Side-chain substitutions in a minibinder against Schizosaccharomyces pombe Pmp20

The edge of a β-strand offers backbone hydrogen bonds that many sequences could satisfy, so a binder that pairs with it must also suit the mixed hydrophobic and charged surface on either side. Such a site is considered here on peroxisomal membrane associated protein 20 (Pmp20) of Schizosaccharomyces pombe, where a strand is flanked by the largely nonpolar N-terminus and a loop bearing acidic residues. All structures and binding outcomes described here are computed, and none is measured.

Target sequence: MVAVGSTLPKVTLWENKPEEVVEFPSQGKFIIVGVPGAFTPPCSSQVPGYIANEKQFAAKGISGIYVVAVNDVFVTKAWKKSFDGGEQSGVHFVADWNGEFTKAFDAGFDASGLLGPLRSKRYAAVVENGKVVKVFIENEVTDVDISSADKVLSSL

Starting binder sequence: MRIWIEVEITDPKTGDMYVFFFSLDSPENLEELLKDLMQRIKKRGVDKIEVRVRADDPEKARELAELIVRIFKELGFTNIRVEIRGNEIRVTAEFE

Predicted complex (target, then binder):
């Protein structure tokens, strides 16, 4: 279970290309959206809401939205491009290729029956000044309910 | 049966408020969730908790309220207060 009140794991994450690392803000509010895998139907149904509501999130003080998947950066980049408006979106598509962030964030599950040995549970986390202050955890990894953009936005 | 849960805690040292949101499909999952969460909260020194639950209908809400009260008593909570409004439940409690 993702731990509320903890600081984020200090684990390297990537976006766009192999040499480009992600740095989470140390101050302010931002959102992490953990997903079981890029290109899967539930994950692909969830993400458009975050893209479409970027301005609404910004109006609530959210400085960034980071979609994290246990995939390599070539996959997450291609996935971002696959969405209408994805290339122009400020939403970060973040690669946790070795699963170390997901494991350290206590958000992993064994997806060996379909996706691979370690994947991320479906969750959203609001991080404020480096600490997790809200967590939305789905009952099933295939569910898009409390971690949807609309539900997270309404909680802010 | 779908159960929506909001758990709110306040860190007594910092005053920071933390909120957990869960969606569950059974009362058994609710019991497991609350027991695991309460152990983690105790380790952090949290002494007060508020739980809000929404059920499918008012009868299910009353059943869940009874379950939540039983779980909290088993875990050592005191001053347990329950408000039920239709299909929504609010439970507050303290550690002794």
């Amino acid at each position: 279970m993702v731990a509320v009140g903890s600081t984020l794991p200090k684990v390297t994450l990537w976006e766009n290309k192999p040499e480009e690392v992600v740095e989470f803000p140390s101050q302010g509010k931002f959102i992490i959206v953990g997903v079981p895998g890029a290109f899967t139907p539930p994950c692909s149904s969830q993400v458009p809401g975050y893209i479409a509501n970027e301005k609404q999130f910004a109006a609530k003080g959210i400085s960034g939205i980071y979609v994290v998947a246990v995939n390599d950066v070539f996959v997450t980049k291609a996935w971002k491009k696959s969405f209408d408006g994805g290339e122009q979106s400020g939403v970060h598509f973040v690669a946790d290729w070795n699963g170390e962030f997901t494991k350290a964030f206590d958000a992993g599950f064994d997806a060996s029956g379909l996706l691979g040995p370690l994947r991320s549970k479906r969750y959203a986390a609001v991080v404020e000044n480096g600490k997790v202050v809200k967590v939305f955890i789905e009952n099933e990894v295939t569910d898009v309910d409390i971690s949807s953009a609309d539900k997270v936005l309404s909680s802010l | 049966m779908r159960i929506w849960i909001e758990v709110e805690i306040t860190d007594p040292k910092t005053g920071d408020m933390y909120v957990f949101f869960f969606s569950l499909d059974s009362p058994e999952n609710l019991e497991e969730l609350l027991k695991d969460l309460m152990q983690r909260i105790k380790k952090r020194g949290v002494d007060k908790i508020e739980v809000r639950v929404r059920a499918d209908d008012p009868e299910k809400a009353r059943e869940l309220a009874e379950l939540i009260v039983r779980i909290f008593k088993e875990l050592g909570f005191t001053n347990i207060r329950v408000e039920i409004r239709g299909n929504e439940i609010r439970v507050t409690a303290e550690f002794e």

In the 96-residue starting design, Val19, Phe21 and Ser23 of the binder's second strand form backbone hydrogen bonds with target Val133, Val135, Ile137 and Asn139. The binder's first strand meets the acidic loop, and its first helix approaches the target's N-terminus. Each trial makes a substitution in the template, meaning the best design so far, and is judged against it.

Trial 1 tests p.Trp4Gln in the binder's first strand, where the tryptophan hydrogen-bonds to target Asp145. Incorporating this substitution is predicted to reduce affinity, and the template is kept. The variant cannot be placed reliably on the target, so its contacts are unknown. Glutamine can also donate a hydrogen bond, which suggests that the bulk or rigidity of the ring matters as well.

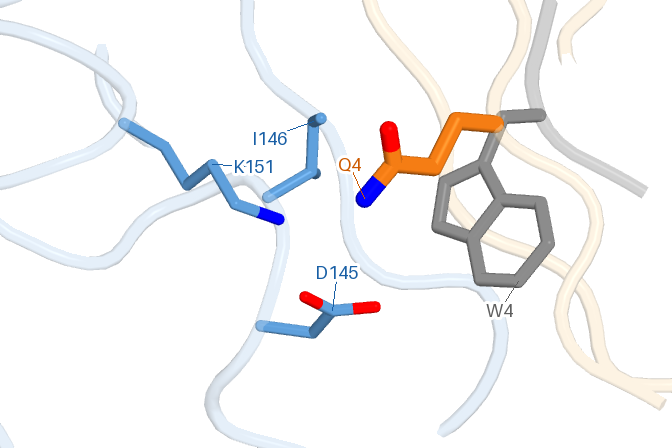
Close-up of p.Trp4Gln, with the old side chain in gray, the new one in orange and target Asp145, Ile146 and Lys151 in blue. Dashes in these pictures mark polar contacts in a single prediction; the description keeps to bonds found in a majority of the models.

Trial 2 introduces p.Arg44Tyr in the binder's first helix, where the arginine only grazes target Val4 and Gly5. Predicted binding stays about where it was, and the substitution is not adopted. The tyrosine finds no consistent partner, and binder Ser23 loses its backbone hydrogen bond to target Asn139. In this template, position 44 seems to contribute too little for the exchange to matter.

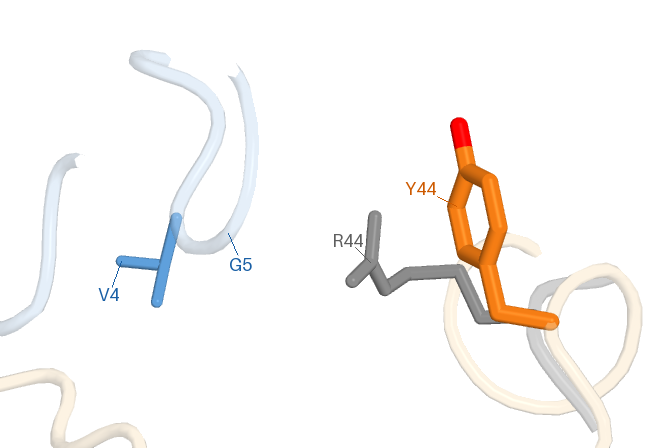
Close-up of p.Arg44Tyr with target Val4 and Gly5.

Trial 3 makes p.Trp4Lys, again replacing the indole that bonds to target Asp145. The variant's modelled grip is looser than before, so Trp4 stays. No dependable bound arrangement emerges. A positive charge might seem suited to an aspartate, but a flexible charged chain apparently cannot stand in for an aromatic ring here.

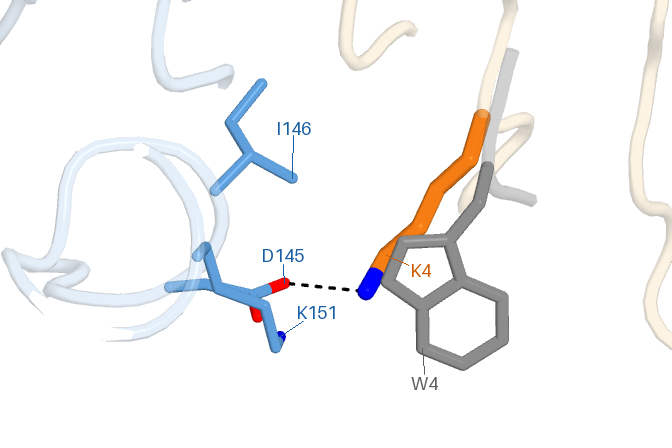
Close-up of p.Trp4Lys with target Asp145, Ile146 and Lys151.

Trial 4 applies p.Trp4Tyr to the same hydrogen-bond partner of target Asp145. The model expects binding to rise, and the variant becomes the template. Tyr4 keeps the hydrogen bond and also rests against Asp145. Elsewhere, binder Phe20 gains contact with target Met1, while binder Ser23 loses its backbone bond to Asn139. Taken with the glutamine and lysine results, this suggests a preference for an aromatic donor, with the phenol fitting better than the indole.

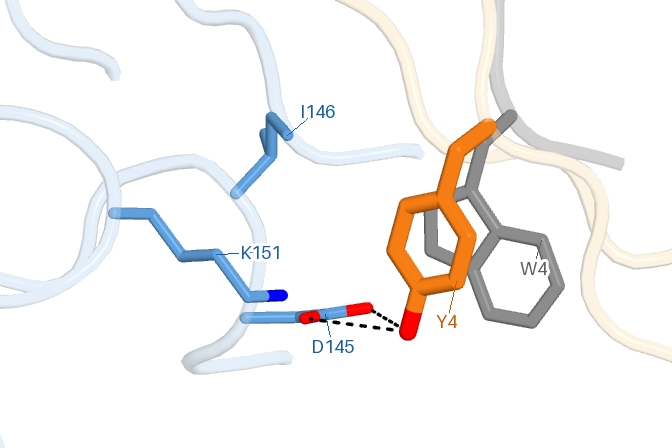
Close-up of p.Trp4Tyr with target Asp145, Ile146 and Lys151.

Trial 5 tests p.Val19Leu in the binder's second strand, at a residue whose backbone pairs with target Val133 and Val135. The prediction flags affinity as down, and Val19 is retained. Leucine preserves the pairing and adds contact with target Lys134, and other interactions appear, including a salt bridge from binder Asp16 to target Lys131. These gains do not explain the decline. One possibility is that β-branched valine supports the strand conformation better.

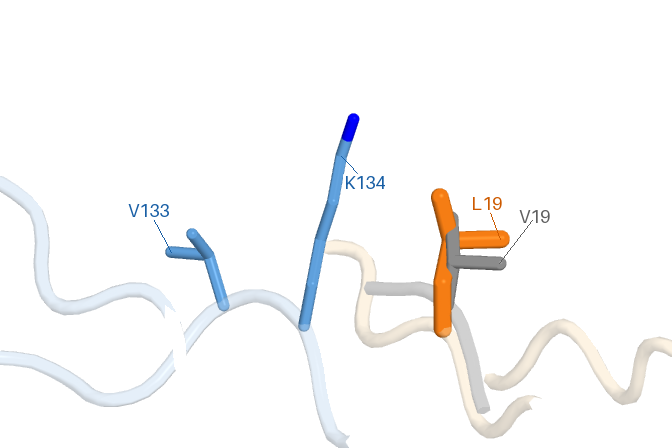
Close-up of p.Val19Leu with target Val133 and Lys134.

Trial 6 places p.Leu24His further along that strand, where leucine makes only marginal contact with target Asn139. If this change were made, binding would be expected to suffer, so the template stands. Histidine hydrogen-bonds to Asn139, but packing shifts along the strand. Despite some gains elsewhere, binder Tyr18, Phe20 and Phe21 lose contact with target Val133, Met1 and Ile146, respectively. The new polar bond may not repay those losses.

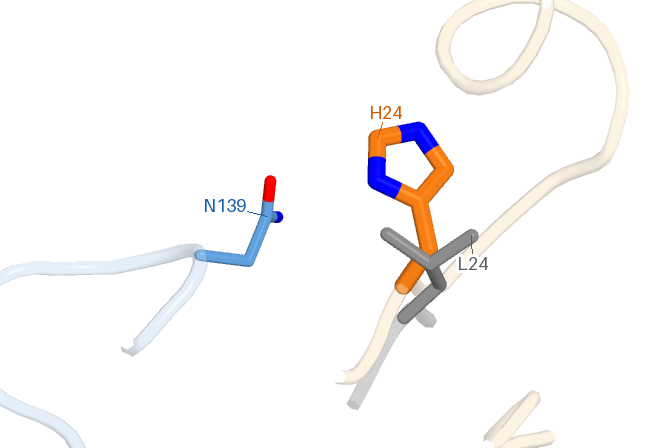
Close-up of p.Leu24His with target Asn139.

Trial 7 introduces p.Arg2Trp in the binder's first strand, where arginine forms a salt bridge with target Asp145. Incorporating it is predicted to reduce affinity sharply, and Arg2 is kept. The model settles on no trustworthy complex. The likely cause is the loss of a charge that complements the acidic loop, although the bulk of the indole could also contribute.

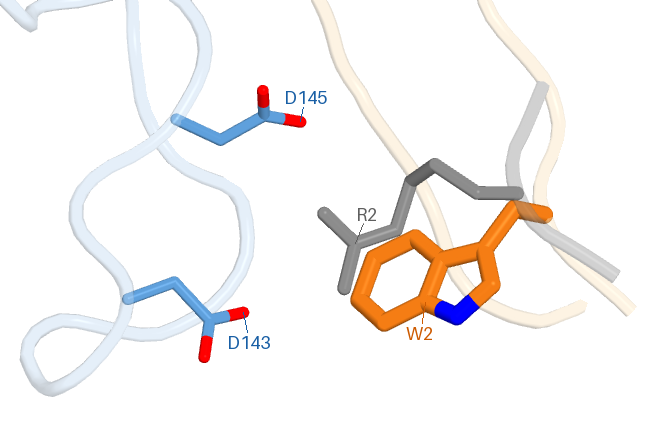
Close-up of p.Arg2Trp with target Asp143 and Asp145.

Trial 8 makes p.Leu24Tyr at the leucine that brushes target Asn139. Computed binding goes up, and Tyr24 joins Tyr4 in the template. The tyrosine lies against Asn139, and binder Tyr4 gains contact with target Ile146, while a salt bridge between binder Arg40 and target Asp106 is lost. The larger ring plausibly covers the asparagine better than leucine or histidine does, and such packing seems more useful here than a hydrogen bond.

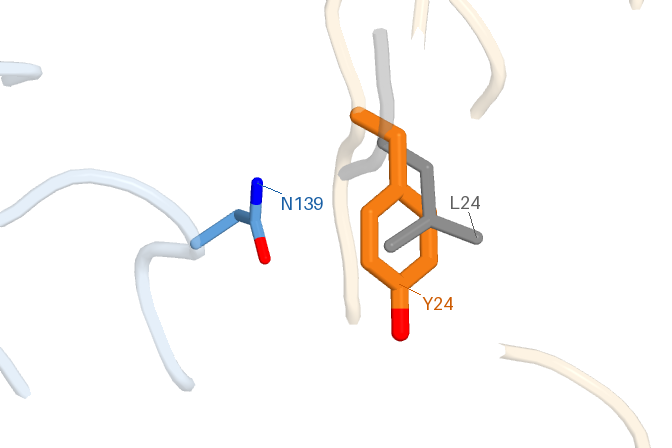
Close-up of p.Leu24Tyr with target Asn139.

Trial 9 tests p.Phe20His in the binder's second strand, where the phenyl ring sits among target Met1, Val4 and Val135. The variant's predicted grip is far looser than before, and the template is unchanged. Its position on the target is too uncertain for contacts to be assigned. A smaller, more polar imidazole is presumably a poor match for this hydrophobic cluster.

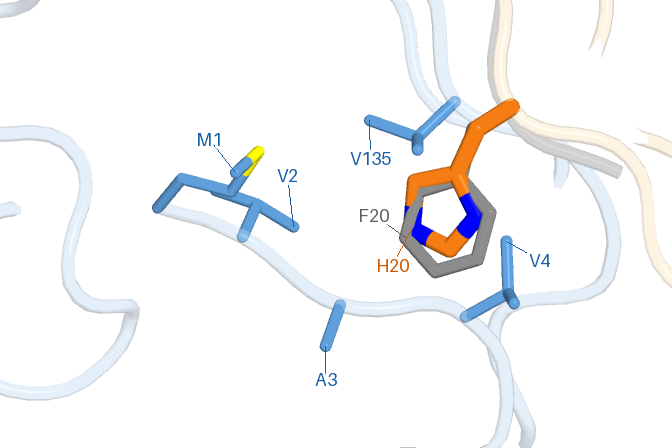
Close-up of p.Phe20His with target Met1, Val2, Ala3, Val4 and Val135.

Trial 10 applies p.Arg44Ile to the helix arginine, which in the current template hydrogen-bonds to the backbone of target Val4. The model expects binding to fall, so Arg44 remains. Isoleucine touches Val4, and binder Arg2 gains a salt bridge with target Asp143. An aliphatic side chain cannot supply the hydrogen bond, however, and nonpolar contact appears to be an inadequate replacement.

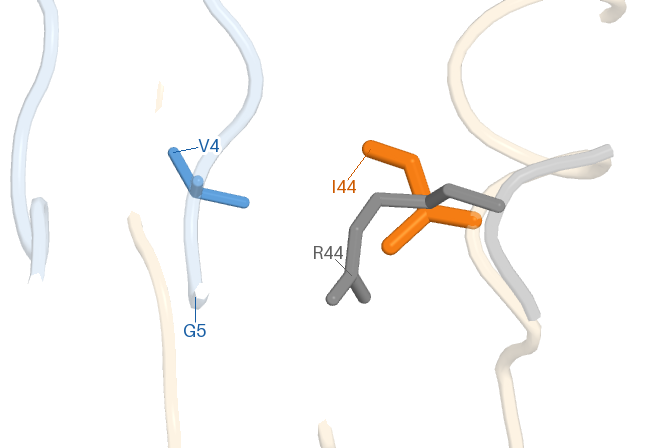
Close-up of p.Arg44Ile with target Val4 and Gly5.

Trial 11 introduces p.Phe20Tyr at the ring that contacts target Met1, Val4 and Val135. The prediction flags affinity as strongly up, and Tyr20 is carried forward with Tyr4 and Tyr24. Tyrosine retains these contacts and adds a hydrogen bond to the backbone of target Val4, while binder Ile9 and Arg44 also close against that valine. The hydroxyl probably helps to hold the target's N-terminal loop without sacrificing the hydrophobic surface of the ring.

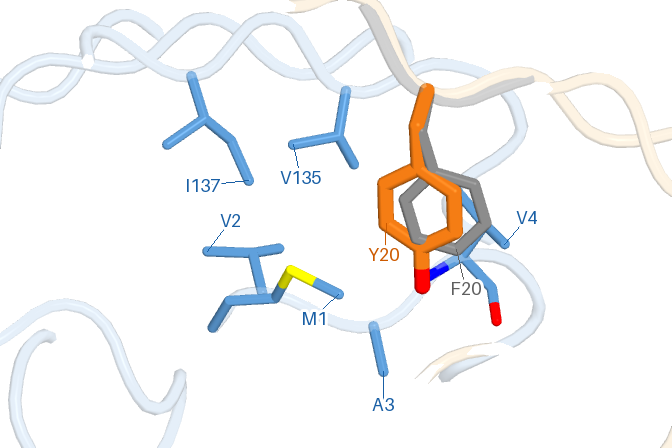
Close-up of p.Phe20Tyr with target Met1, Val2, Ala3, Val4, Val135 and Ile137.

Trial 12 makes p.Ile9Trp in the binder's first strand, where isoleucine now leans on target Val4. With this change, binding would be severely compromised according to the model, and Ile9 is kept. Tryptophan still reaches Val4, and some contacts form elsewhere. However, binder Leu37 and Arg40 part from target Met1, and binder Arg44 loses its packing against Val4. The large ring may wedge the binder's helix away from the target's N-terminus.

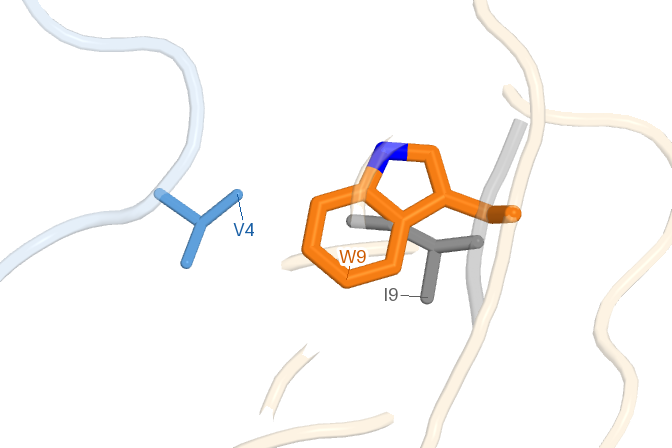
Close-up of p.Ile9Trp with target Val4.

Trial 13 repeats p.Arg44Tyr, now in a template whose arginine both touches target Val4 and bonds to its backbone. Incorporating it probably reduces predicted affinity, and the template is retained. Tyrosine contacts target Ala3 instead. Binder Tyr20 gains interactions with target Val2 and Ile137, but binder Leu37 loses target Met1. The contrast with trial 2, though uncertain, suggests that replacing the arginine costs more once it engages the target.

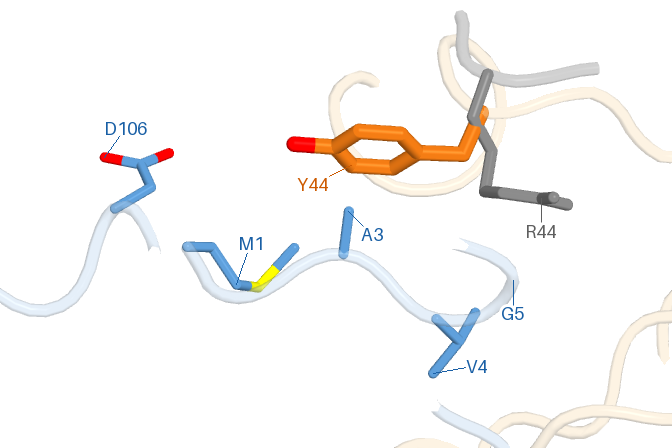
Close-up of p.Arg44Tyr with target Met1, Ala3, Val4, Gly5 and Asp106.

Trial 14 tests p.Tyr20Val at the tyrosine that contacts target Met1, Val4 and Val135 and bonds to the Val4 backbone. Predicted binding goes down steeply, so Tyr20 stays. Valine reaches only Val4. Despite a few new contacts elsewhere, binder Ile9 also loses Val4, and binder Tyr4 no longer engages target Asp145. Hydrophobicity alone thus seems insufficient, and a short side chain here may unsettle distant parts of the interface.

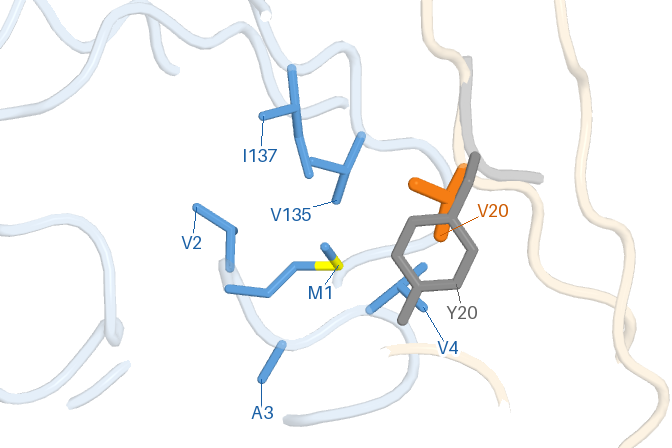
Close-up of p.Tyr20Val with target Met1, Val2, Ala3, Val4, Val135 and Ile137.

The best design of the series is p.Trp4Tyr + p.Phe20Tyr + p.Leu24Tyr. It is predicted to bind far better than the starting design, and its interface is modelled with confidence.

Final binder sequence: MRIYIEVEITDPKTGDMYVYFFSYDSPENLEELLKDLMQRIKKRGVDKIEVRVRADDPEKARELAELIVRIFKELGFTNIRVEIRGNEIRVTAEFE

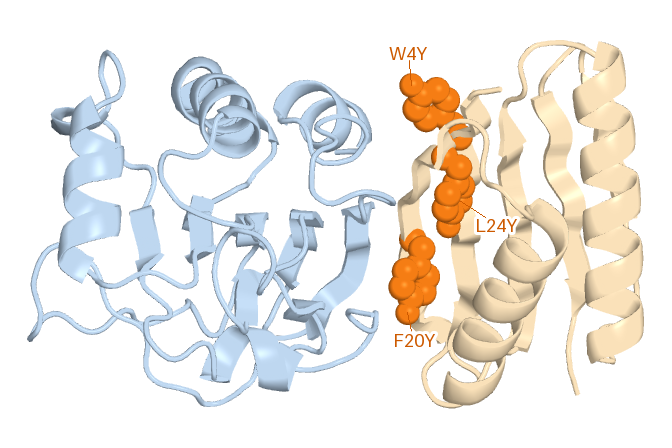
The whole final complex, with the target in pale blue, the binder in pale orange and the side chains that differ from the start as orange spheres.

The predictions favor a binder that pairs with target Val133, Val135 and Ile137 through the backbone of positions 19 and 21, with valine preferred to leucine at 19. Binder Tyr18, Phe21 and Phe22 supply aromatic packing along this strand, although none is varied here. At the target's N-terminus, the favored arrangement is a tyrosine at binder position 20 that combines hydrophobic contact with a hydrogen bond to the Val4 backbone. It is supported by binder Ile9 and Arg44 against Val4, and by binder Leu37 and Arg40 against Met1. On the acidic side, the predictions favor arginine at position 2 and an aromatic donor, preferably tyrosine, at position 4, both directed at target Asp145, with a tyrosine at position 24 covering target Asn139. They disfavor flexible polar chains at position 4, tryptophan at 2 or 9, histidine at 20 or 24, a short side chain at 20, and replacement of Arg44 once it bonds to the target backbone.